Sequence changes in a nanobody designed against a PadR family transcriptional regulator

Target, the regulatory protein PadR from the Terrabacteria group: MNTISSDVIRGYIDTIILFLLLNGPSYGYAISKEIREKSDDKYVIKETTLYSAFSRMQKNGYIQSYAGQAENGKKRTYYTITDEGRRHYRDKCEEWVLTKDVIERFITEE

Starting nanobody (VHH): QWQLVESGGGLVQAGGSLRLSCTASGFTLSNYPTAWYRQTAGNEREWVAFILSEDTTDYAKSVKGRFTISRDNAKNTVYLQMNSLKPEDTAVYYCATESDGGGSGGFSHWGQGTPVTVSS

The two are predicted to dock like this:
Amino acid sequence: MNTISSDVIRGYIDTIILFLLLNGPSYGYAISKEIREKSDDKYVIKETTLYSAFSRMQKNGYIQSYAGQAENGKKRTYYTITDEGRRHYRDKCEEWVLTKDVIERFITEE
Amino acid sequence: QWQLVESGGGLVQAGGSLRLSCTASGFTLSNYPTAWYRQTAGNEREWVAFILSEDTTDYAKSVKGRFTISRDNAKNTVYLQMNSLKPEDTAVYYCATESDGGGSGGFSHWGQGTPVTVSS
């Protein structure tokens, strides 16, 4: 099985979710499905991890939530990215470029 | 079968106003979120506005304060009132809705689009 370890991806979970929100609102199931699809099944986010990330990003002001209901009466929470969230996403992209540069100086193919 | 039809696009001078309509048939639009997107040639669709309920709306930064999304449930129609238009607003505008079932990007049903051109 060729899946990324949770420990490796943990620092970028918020960034991945913010990327998916750059182009409009979404909700938990859709985000989870898109993470799996865009990673070519290499990363399947656990529901608890996803929910924890939403809570953290709301607290930090990166996303906003909107309570709604599906037609069958079930609750559904929609999320949209804020201006601060967009700035945080861009900062993390710059951080990734630096992280990659630093790490590659120590990892060699030999 | 679910259908969304956009209308109201056209040519307008910068600073002008235009109202787009998105009329649904085959389903009750107010049961689902509705969004407006726009697309220029060679680019991905860009989110513009979102309505979940009369009290729950949101807008992209580039249009906030100039565009207003609203819904008329009796006409099964969502509107996008576009004021203070700029040449940068030139695009094909699409409305979209989400049903139960996860399509990529969160929205599963789309209209055919209505073109808007804003001349300088």
């Amino acid at each position: 099985m060729n899946t990324i370890s949770s420990d490796v991806i943990r620092g970028y979970i918020d960034t991945i979710i913010l990327f998916l929100l750059l182009n409009g609102p979404s909700y938990g199931y859709a985000i989870s499905k898109e993470i799996r699809e865009k990673s070519d099944d290499k990363y399947v986010i656990k529901e608890t991890t996803l929910y924890s990330a939403f809570s953290r990003m709301q607290k930090n002001g990166y996303i906003q939530s909107y309570a709604g209901q599906a037609e069958n009466g079930k609750k559904r929470t929609y999320y949209t990215i804020t201006d601060e969230g967009r700035r945080h996403y861009r900062d993390k992209c710059e951080e990734w470029v630096l992280t990659k540069d630093v790490i590659e100086r120590f990892i060699t193919e030999e | 079968q679910w259908q969304l039809v956009e209308s109201g696009g056209g040519l307008v001078q910068a600073g002008g106003s235009l109202r787009l309509s998105c009329t649904a048939s085959g389903f009750t639009l107010s049961n689902y979120p509705t969004a407006w997107y726009r697309q220029t040639a060679g680019n991905e669709r860009e989110w513009v506005a979102f309505i979940l309920s009369e009290d729950t709306t949101d807008y992209a930064k580039s249009v906030k304060g100039r565009f207003t999304i609203s819904r008329d449930n009796a006409k099964n129609t969502v509107y996008l009132q576009m004021n203070s238009l700029k040449p940068e607003d030139t695009a094909v505008y699409y409305c979209a809705t989400e049903s139960d079932g996860g399509g990529s990007g969160g929205f599963s049903h789309w209209g055919q689009g209505t073109p808007v051109t804003v001349s300088s």

Residues are numbered sequentially along each chain, not by an antibody scheme. All structures were computed, and the binding effects estimated from them have not been tested by experiment.

The site on the target comprised a loop from N23 to Y27, nearby helical residues including A30 and K33, strands bearing Y66, R76, Y78 and T80, and a loop containing E71. In the starting model, nanobody framework residues Y37, R45 and W47 hydrogen-bonded to target N23. In CDR2, F50, L52, T56 and D58 covered the patch formed by target P25, Y66 and Y78, while Y32 and P33 of CDR1 met target E71 and Y78, respectively. In CDR3, E98 and D100 formed salt bridges with target R76. This design was the first baseline.

(1) The mutant F50S/L52G/G102A was a poorer predicted binder than the baseline. Nanobody F50 and L52 had together covered target P25, Y66 and Y78, and the G102 backbone had hydrogen-bonded to target K33. The mutant could not be placed reliably on the target. Removing two large hydrophobic side chains from an aromatic patch was a plausible cause, although a cost from G102A could not be excluded.

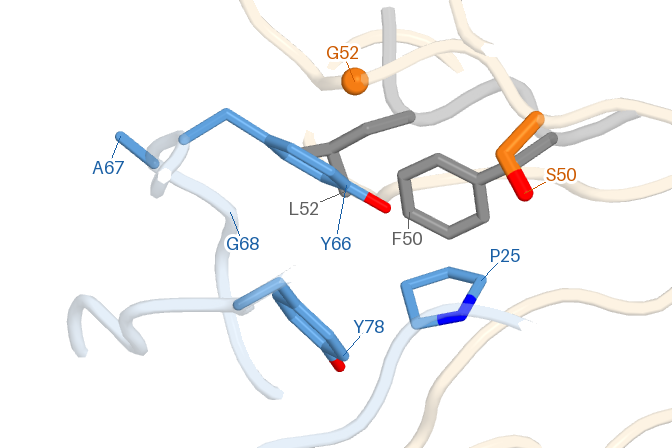
Nanobody changes F50S and L52G near target P25, Y66 and Y78, with old side chains in gray, new ones in orange and target residues in blue. These views use one predicted model apiece and draw its polar contacts as dashes; some don't hold up in repeat predictions, and the text doesn't count them.

(2) With N31G/P33K/L52F, predicted affinity decreased. Nanobody P33 and L52 had both rested against target Y78, whereas N31 had only grazed target Q69. No dependable arrangement of the new complex emerged. A long, charged lysine and a bulkier phenylalanine may have crowded the target tyrosine.

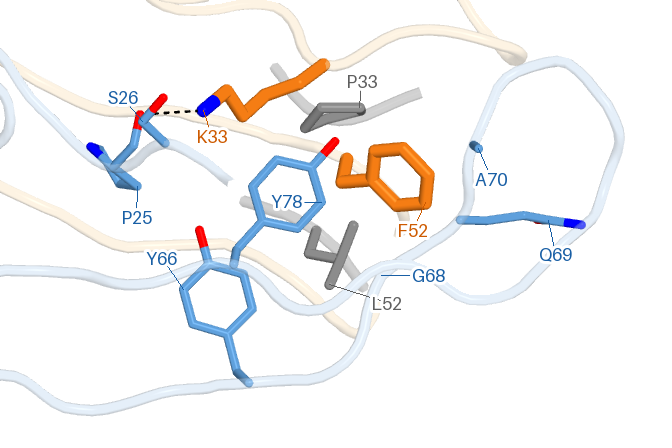
L52F and P33K beside target Y66, G68 and Y78.

(3) D58T/S99G/G106E made the nanobody less likely to bind, by the model. Its D58 had hydrogen-bonded to target Y66, while S99 and G106 had made only marginal contacts around target Y27. The mutant's binding geometry was uncertain. Threonine may have failed to replace the hydrogen bond, or glutamate may have brought an unpaired charge against the target loop.

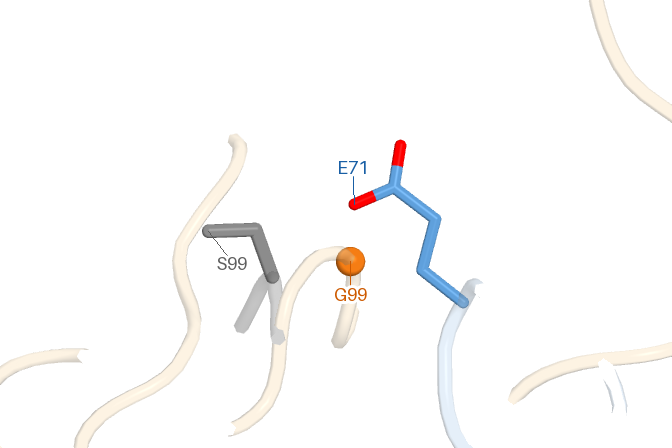
S99G shown with target E71.

(4) With P33A/G106I, predicted affinity increased. Nanobody A33 kept the contact that proline had made with target Y78. Where G106 had only skimmed the surface, isoleucine lay against target P25, S26, Y27 and Y78. Elsewhere, nanobody E54 gained contact with target G68, and framework K61 formed a salt bridge with target D83. Filling the space beside the target's proline and tyrosine rings with a nonpolar side chain probably helped, but neither change was tested alone. Both were carried into the new baseline.

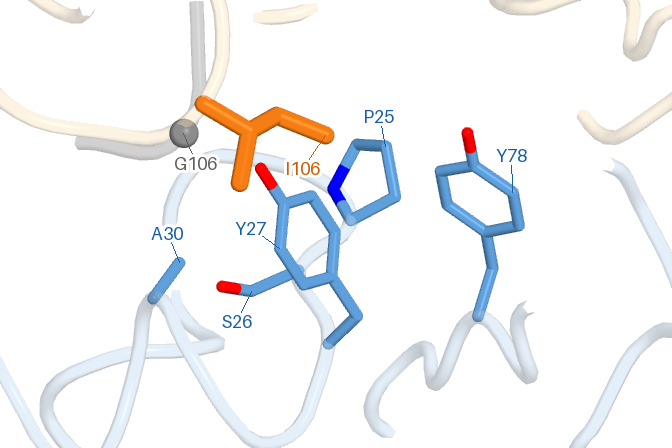
G106I among target P25, S26, Y27 and Y78.

(5) N31G/E54R was expected to reduce affinity. Nanobody position 31 remained at the fringe of target Q69 to E71 with either residue. E54, however, had touched target G68 and hydrogen-bonded to target Q69, and arginine kept only a glancing contact with the latter. The loss of this polar fit was the more evident explanation.

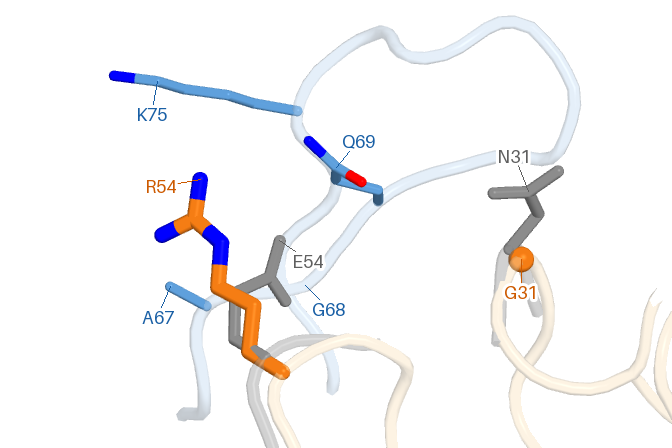
E54R and N31G near target A67, G68 and Q69.

(6) The mutant F50M/T56V/E98M was a much poorer predicted binder. In the baseline, nanobody F50 lay on target P25, Y66 and T80, and T56 on target Y66. Nanobody E98 paired with target R76 and hydrogen-bonded to target Y78. The model gave no trustworthy placement for the mutant. Methionine supplies neither a flat ring nor a negative charge, so two parts of the interface may have been weakened together.

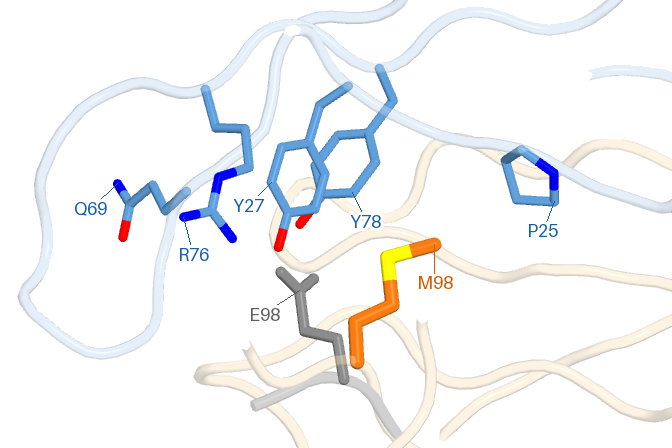
E98M near target Y27, R76 and Y78, with the mutant superimposed on the earlier design's pose.

(7) G105P/I106P decreased predicted affinity. Nanobody G105 had scarcely reached the target, whereas P105 lay against target Y27, Y29, A30 and K33. At position 106, proline kept target S26 and Y27 and added A30, but gave up isoleucine's contacts with P25 and Y78. The added contacts thus brought no net benefit, perhaps because consecutive prolines restricted the CDR3 backbone too severely.

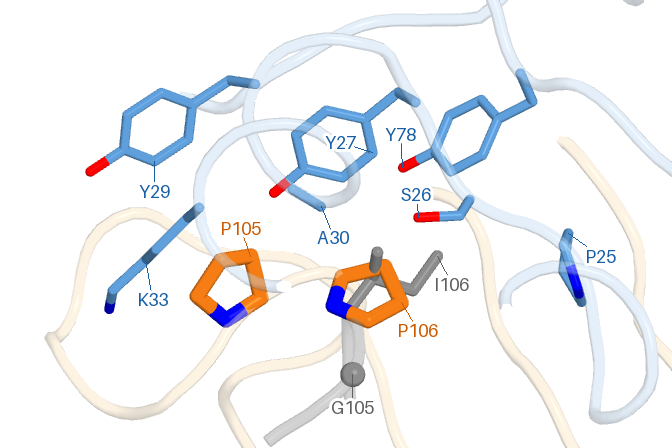
I106P and G105P beside target P25, Y27, A30 and K33.

(8) By the model, E98H/I106S/F107L was far less likely to bind. These changes removed the acidic partner of target R76, the isoleucine set against target Y27 and Y78, and the aromatic ring resting on target P25. The resulting complex was too uncertain for contacts to be assigned. CDR3 had presumably lost both charge pairing and nonpolar coverage.

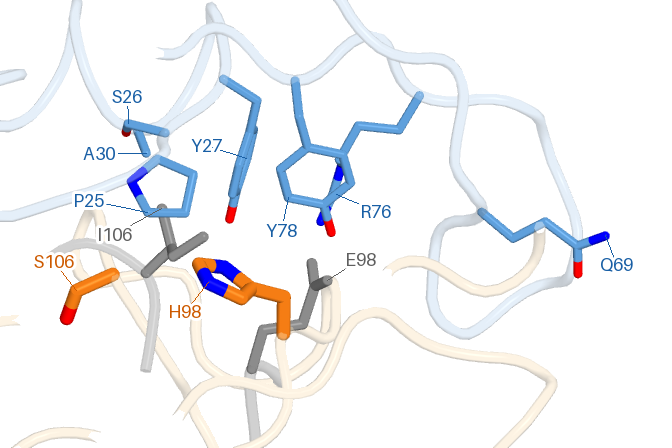
I106S and E98H with target P25, Y27, R76 and Y78.

(9) F50L/S53V/E54H was expected to reduce affinity sharply. Nanobody F50 had spanned target P25, Y66 and T80, while S53 and E54 had each hydrogen-bonded to target Q69. No well-defined binding mode was found. Valine lacks serine's hydroxyl and leucine offers less surface than phenylalanine, but the contributions of the three changes could not be separated.

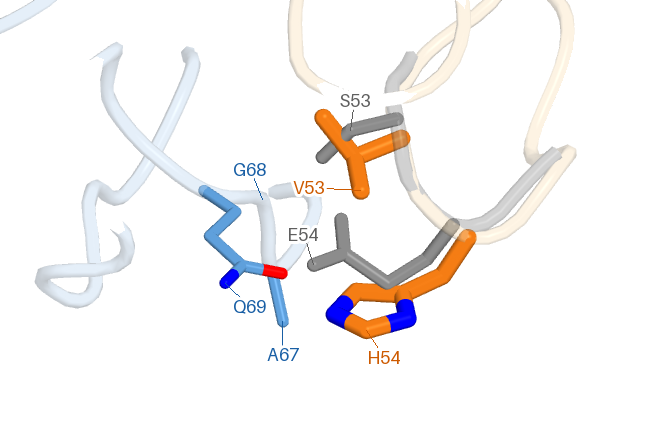
E54H and S53V beside target A67, G68 and Q69.

(10) Predicted affinity decreased greatly with E54D/S99G. Nanobody E54 had reached target G68 and Q69, whereas S99 had no persistent partner. The mutant's position on the target was unresolved. Aspartate keeps the charge but may have been too short, and glycine may have loosened CDR3, although the old contacts hardly accounted for so large an effect.

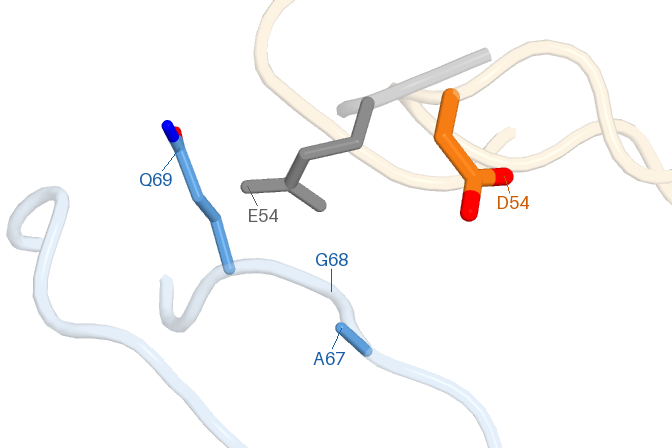
E54D next to target A67, G68 and Q69.

(11) The mutant Y32H/S53N/S99K was a better predicted binder. Nanobody H32 lay against target E71, as tyrosine had, and K99 came just within reach of the same residue. N53 gave up serine's hydrogen bond to the target Q69 backbone and only brushed target A67, while nanobody E54 lost its contact with target G68. The contacts alone did not explain the gain, though a lysine near the acidic target E71 may have been electrostatically favorable. All three changes entered the baseline.

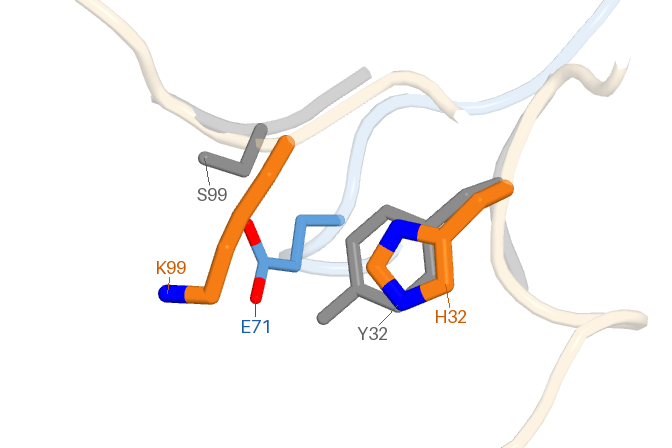
Y32H and S99K around target E71.

(12) T56S/I106P was expected to enhance affinity. Serine retained the contact with target Y66, and proline kept target S26 and Y27 while releasing P25 and Y78. Other nanobody residues shifted: F50 moved from target T80 to Y78, D58 settled against target T80, and E98 switched its hydrogen bond from target Y78 to Y27. Framework Y37 lost its packing against target N23. The smaller side chains may have let the surfaces seat better. I106P had also appeared in mutant 7, so its value could not be judged apart from the accompanying changes. This mutant became the baseline.

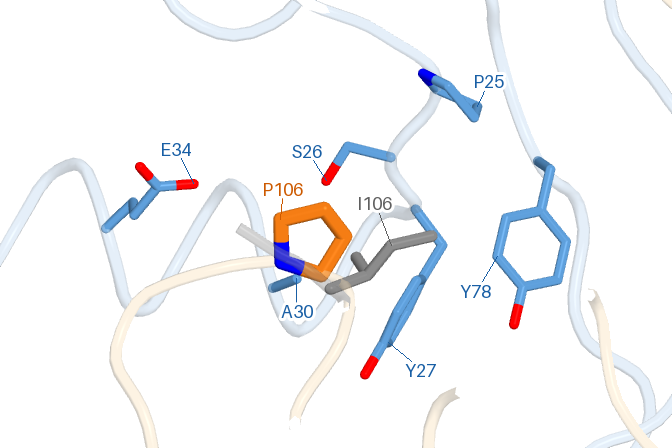
I106P beside target P25, S26, Y27 and Y78.

(13) S104H/P106Q made the nanobody much less likely to bind, by the model. Its S104 had lightly touched target E34 and E37, and histidine found no lasting contact. Q106 exchanged proline's packing against target S26 and Y27 for hydrogen bonds to the backbone of target N23 and G24. The backbone bond from nanobody G103 to target K33 also disappeared. The new polar contacts apparently did not compensate for the disturbed fit of CDR3.

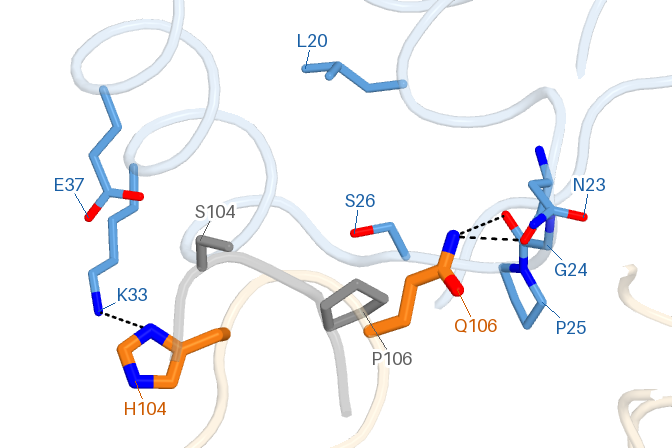
P106Q and S104H with target N23, G24, K33 and E37.

(14) With H32Y/K99Y, predicted affinity decreased markedly. Nanobody H32 and K99 both lay against target E71 in the baseline. The restored Y32 kept its contact and added a hydrogen bond, but Y99 hardly reached the glutamate. The shifts of nanobody F50, D58 and E98 seen in mutant 12 were also reversed. Together with mutant 11, this suggested that the histidine and lysine pair suited the acidic loop, without showing which member mattered more.

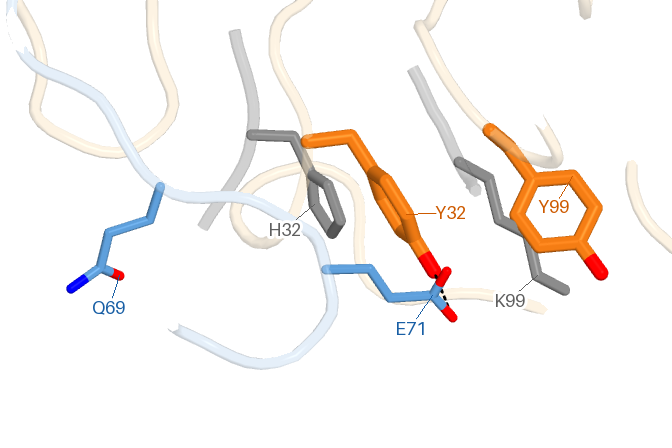
H32Y and K99Y near target Q69 and E71.

(15) The mutant S56M/G103L was a far poorer predicted binder. Methionine still touched target Y66, but nanobody D58 no longer rested against target T80. L103 gained contact with target Y29 and lost the backbone hydrogen bond that glycine had made to target K33. Glycine may have allowed a loop conformation that leucine disfavored, and added bulk at position 56 may have displaced its neighbors.

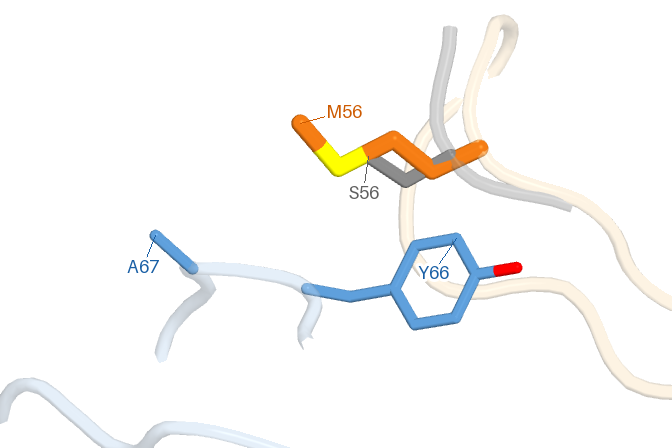
S56M beside target Y66 and A67.

(16) N31W/E98F was expected to reduce affinity substantially. Nanobody position 31 stayed peripheral even as tryptophan. F98 lay against target P25, Y27 and Y78 but could not reproduce glutamate's hydrogen bond to Y27. Elsewhere, nanobody W47 and S56 lost packing against target N23 and Y66, respectively, and D58 lost a hydrogen bond to target T80. The large ring may have gained local contact at the expense of the wider fit.

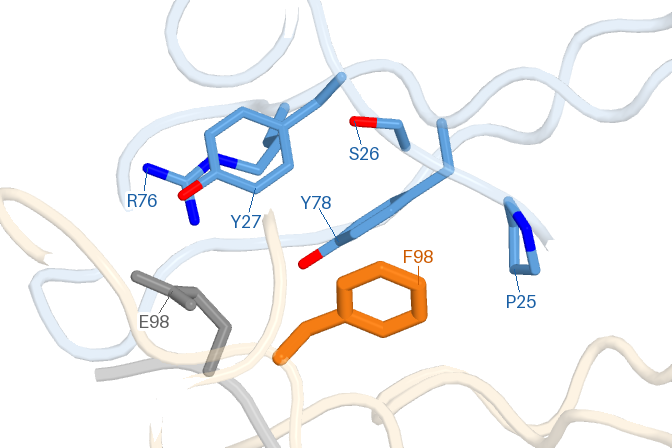
E98F among target P25, Y27, R76 and Y78.

(17) By the model, S56T/K99F was less likely to bind. Each new side chain kept the former partner, target Y66 for T56 and target E71 for F99. However, nanobody F50 lost packing against target Y66, and D58 against target T80. Phenylalanine cannot complement a glutamate's charge, and threonine's extra methyl group may have altered the seating of CDR2; either could have contributed.

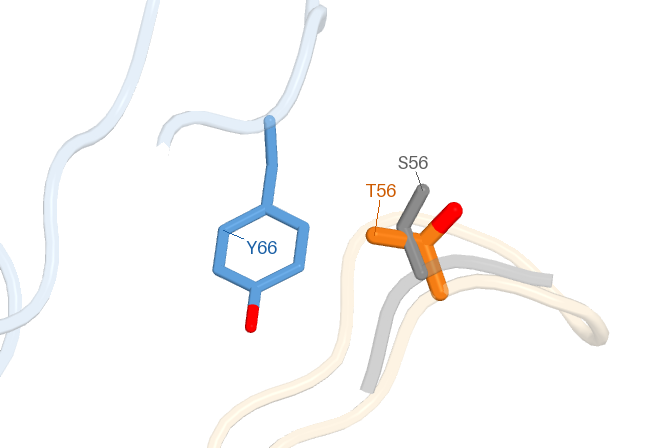
S56T next to target Y66.

(18) D100G/G102P left predicted affinity essentially unchanged. The salt bridge from nanobody D100 to target R76 gave way to a backbone hydrogen bond from G100 to target E71. P102 lay against target Y27, Y29, A30 and K33, where glycine had only grazed K33. Nanobody K99 gained a salt bridge with target E71, while E98 lost its hydrogen bond to target Y27. Gains and losses appeared to cancel, and the changes were not retained.

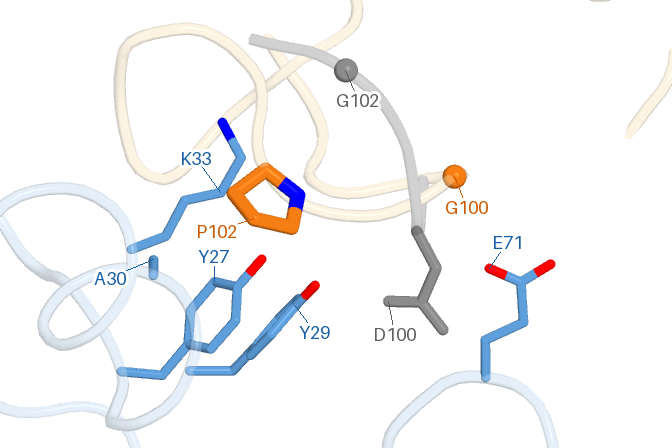
G102P and D100G near target Y27, Y29, K33 and E71, with the previous nanobody superimposed on the new pose.

The best design overall was mutant 12, a far better predicted binder than the starting nanobody. It differed from the start by Y32H, P33A, S53N, T56S, S99K and G106P.

Final nanobody: QWQLVESGGGLVQAGGSLRLSCTASGFTLSNHATAWYRQTAGNEREWVAFILNEDSTDYAKSVKGRFTISRDNAKNTVYLQMNSLKPEDTAVYYCATEKDGGGSGPFSHWGQGTPVTVSS

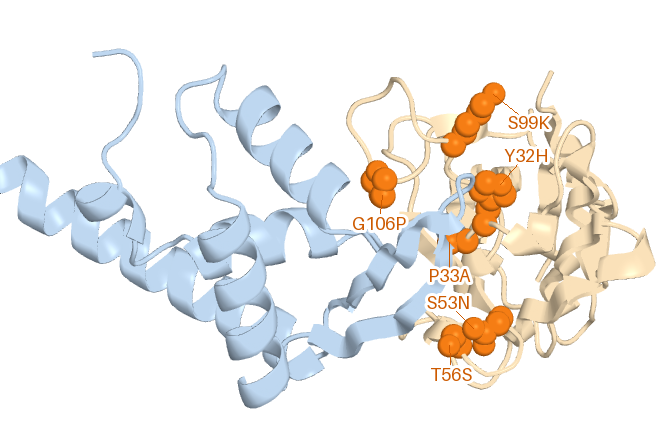
The whole final complex, with the target in pale blue, the nanobody in pale orange and side chains that differ from the start as orange spheres.

In the confidently modeled final interface, the predictions favored hydrophobic cover for target P25, Y66 and Y78. The nanobody supplied it through aromatic F50 and F107, aliphatic L52 and small A33, with framework W47 also lying on target P25. Polar contacts surrounded this patch. The backbones of nanobody R45 and W47 bonded to target N23, D58 to target Y66 and T80, E98 to target Y27, and the G103 backbone to target K33. Nanobody K61 and D100 paired with target D83 and R76, respectively, although D100 could be given up when G102P accompanied the change. The favored combinations also placed histidine and lysine at nanobody positions 32 and 99 beside target E71, a small serine at 56, and a compact nonpolar residue at 106 against target S26 and Y27.

The predictions disfavored every mutant that replaced nanobody F50, L52, E54 or E98, as well as those with a polar residue at 106, bulky residues at 56 and 103, or prolines at both 105 and 106. Because changes were always made in groups, these preferences applied to combinations more securely than to single positions. New contacts did not reliably raise predicted affinity when they displaced existing ones.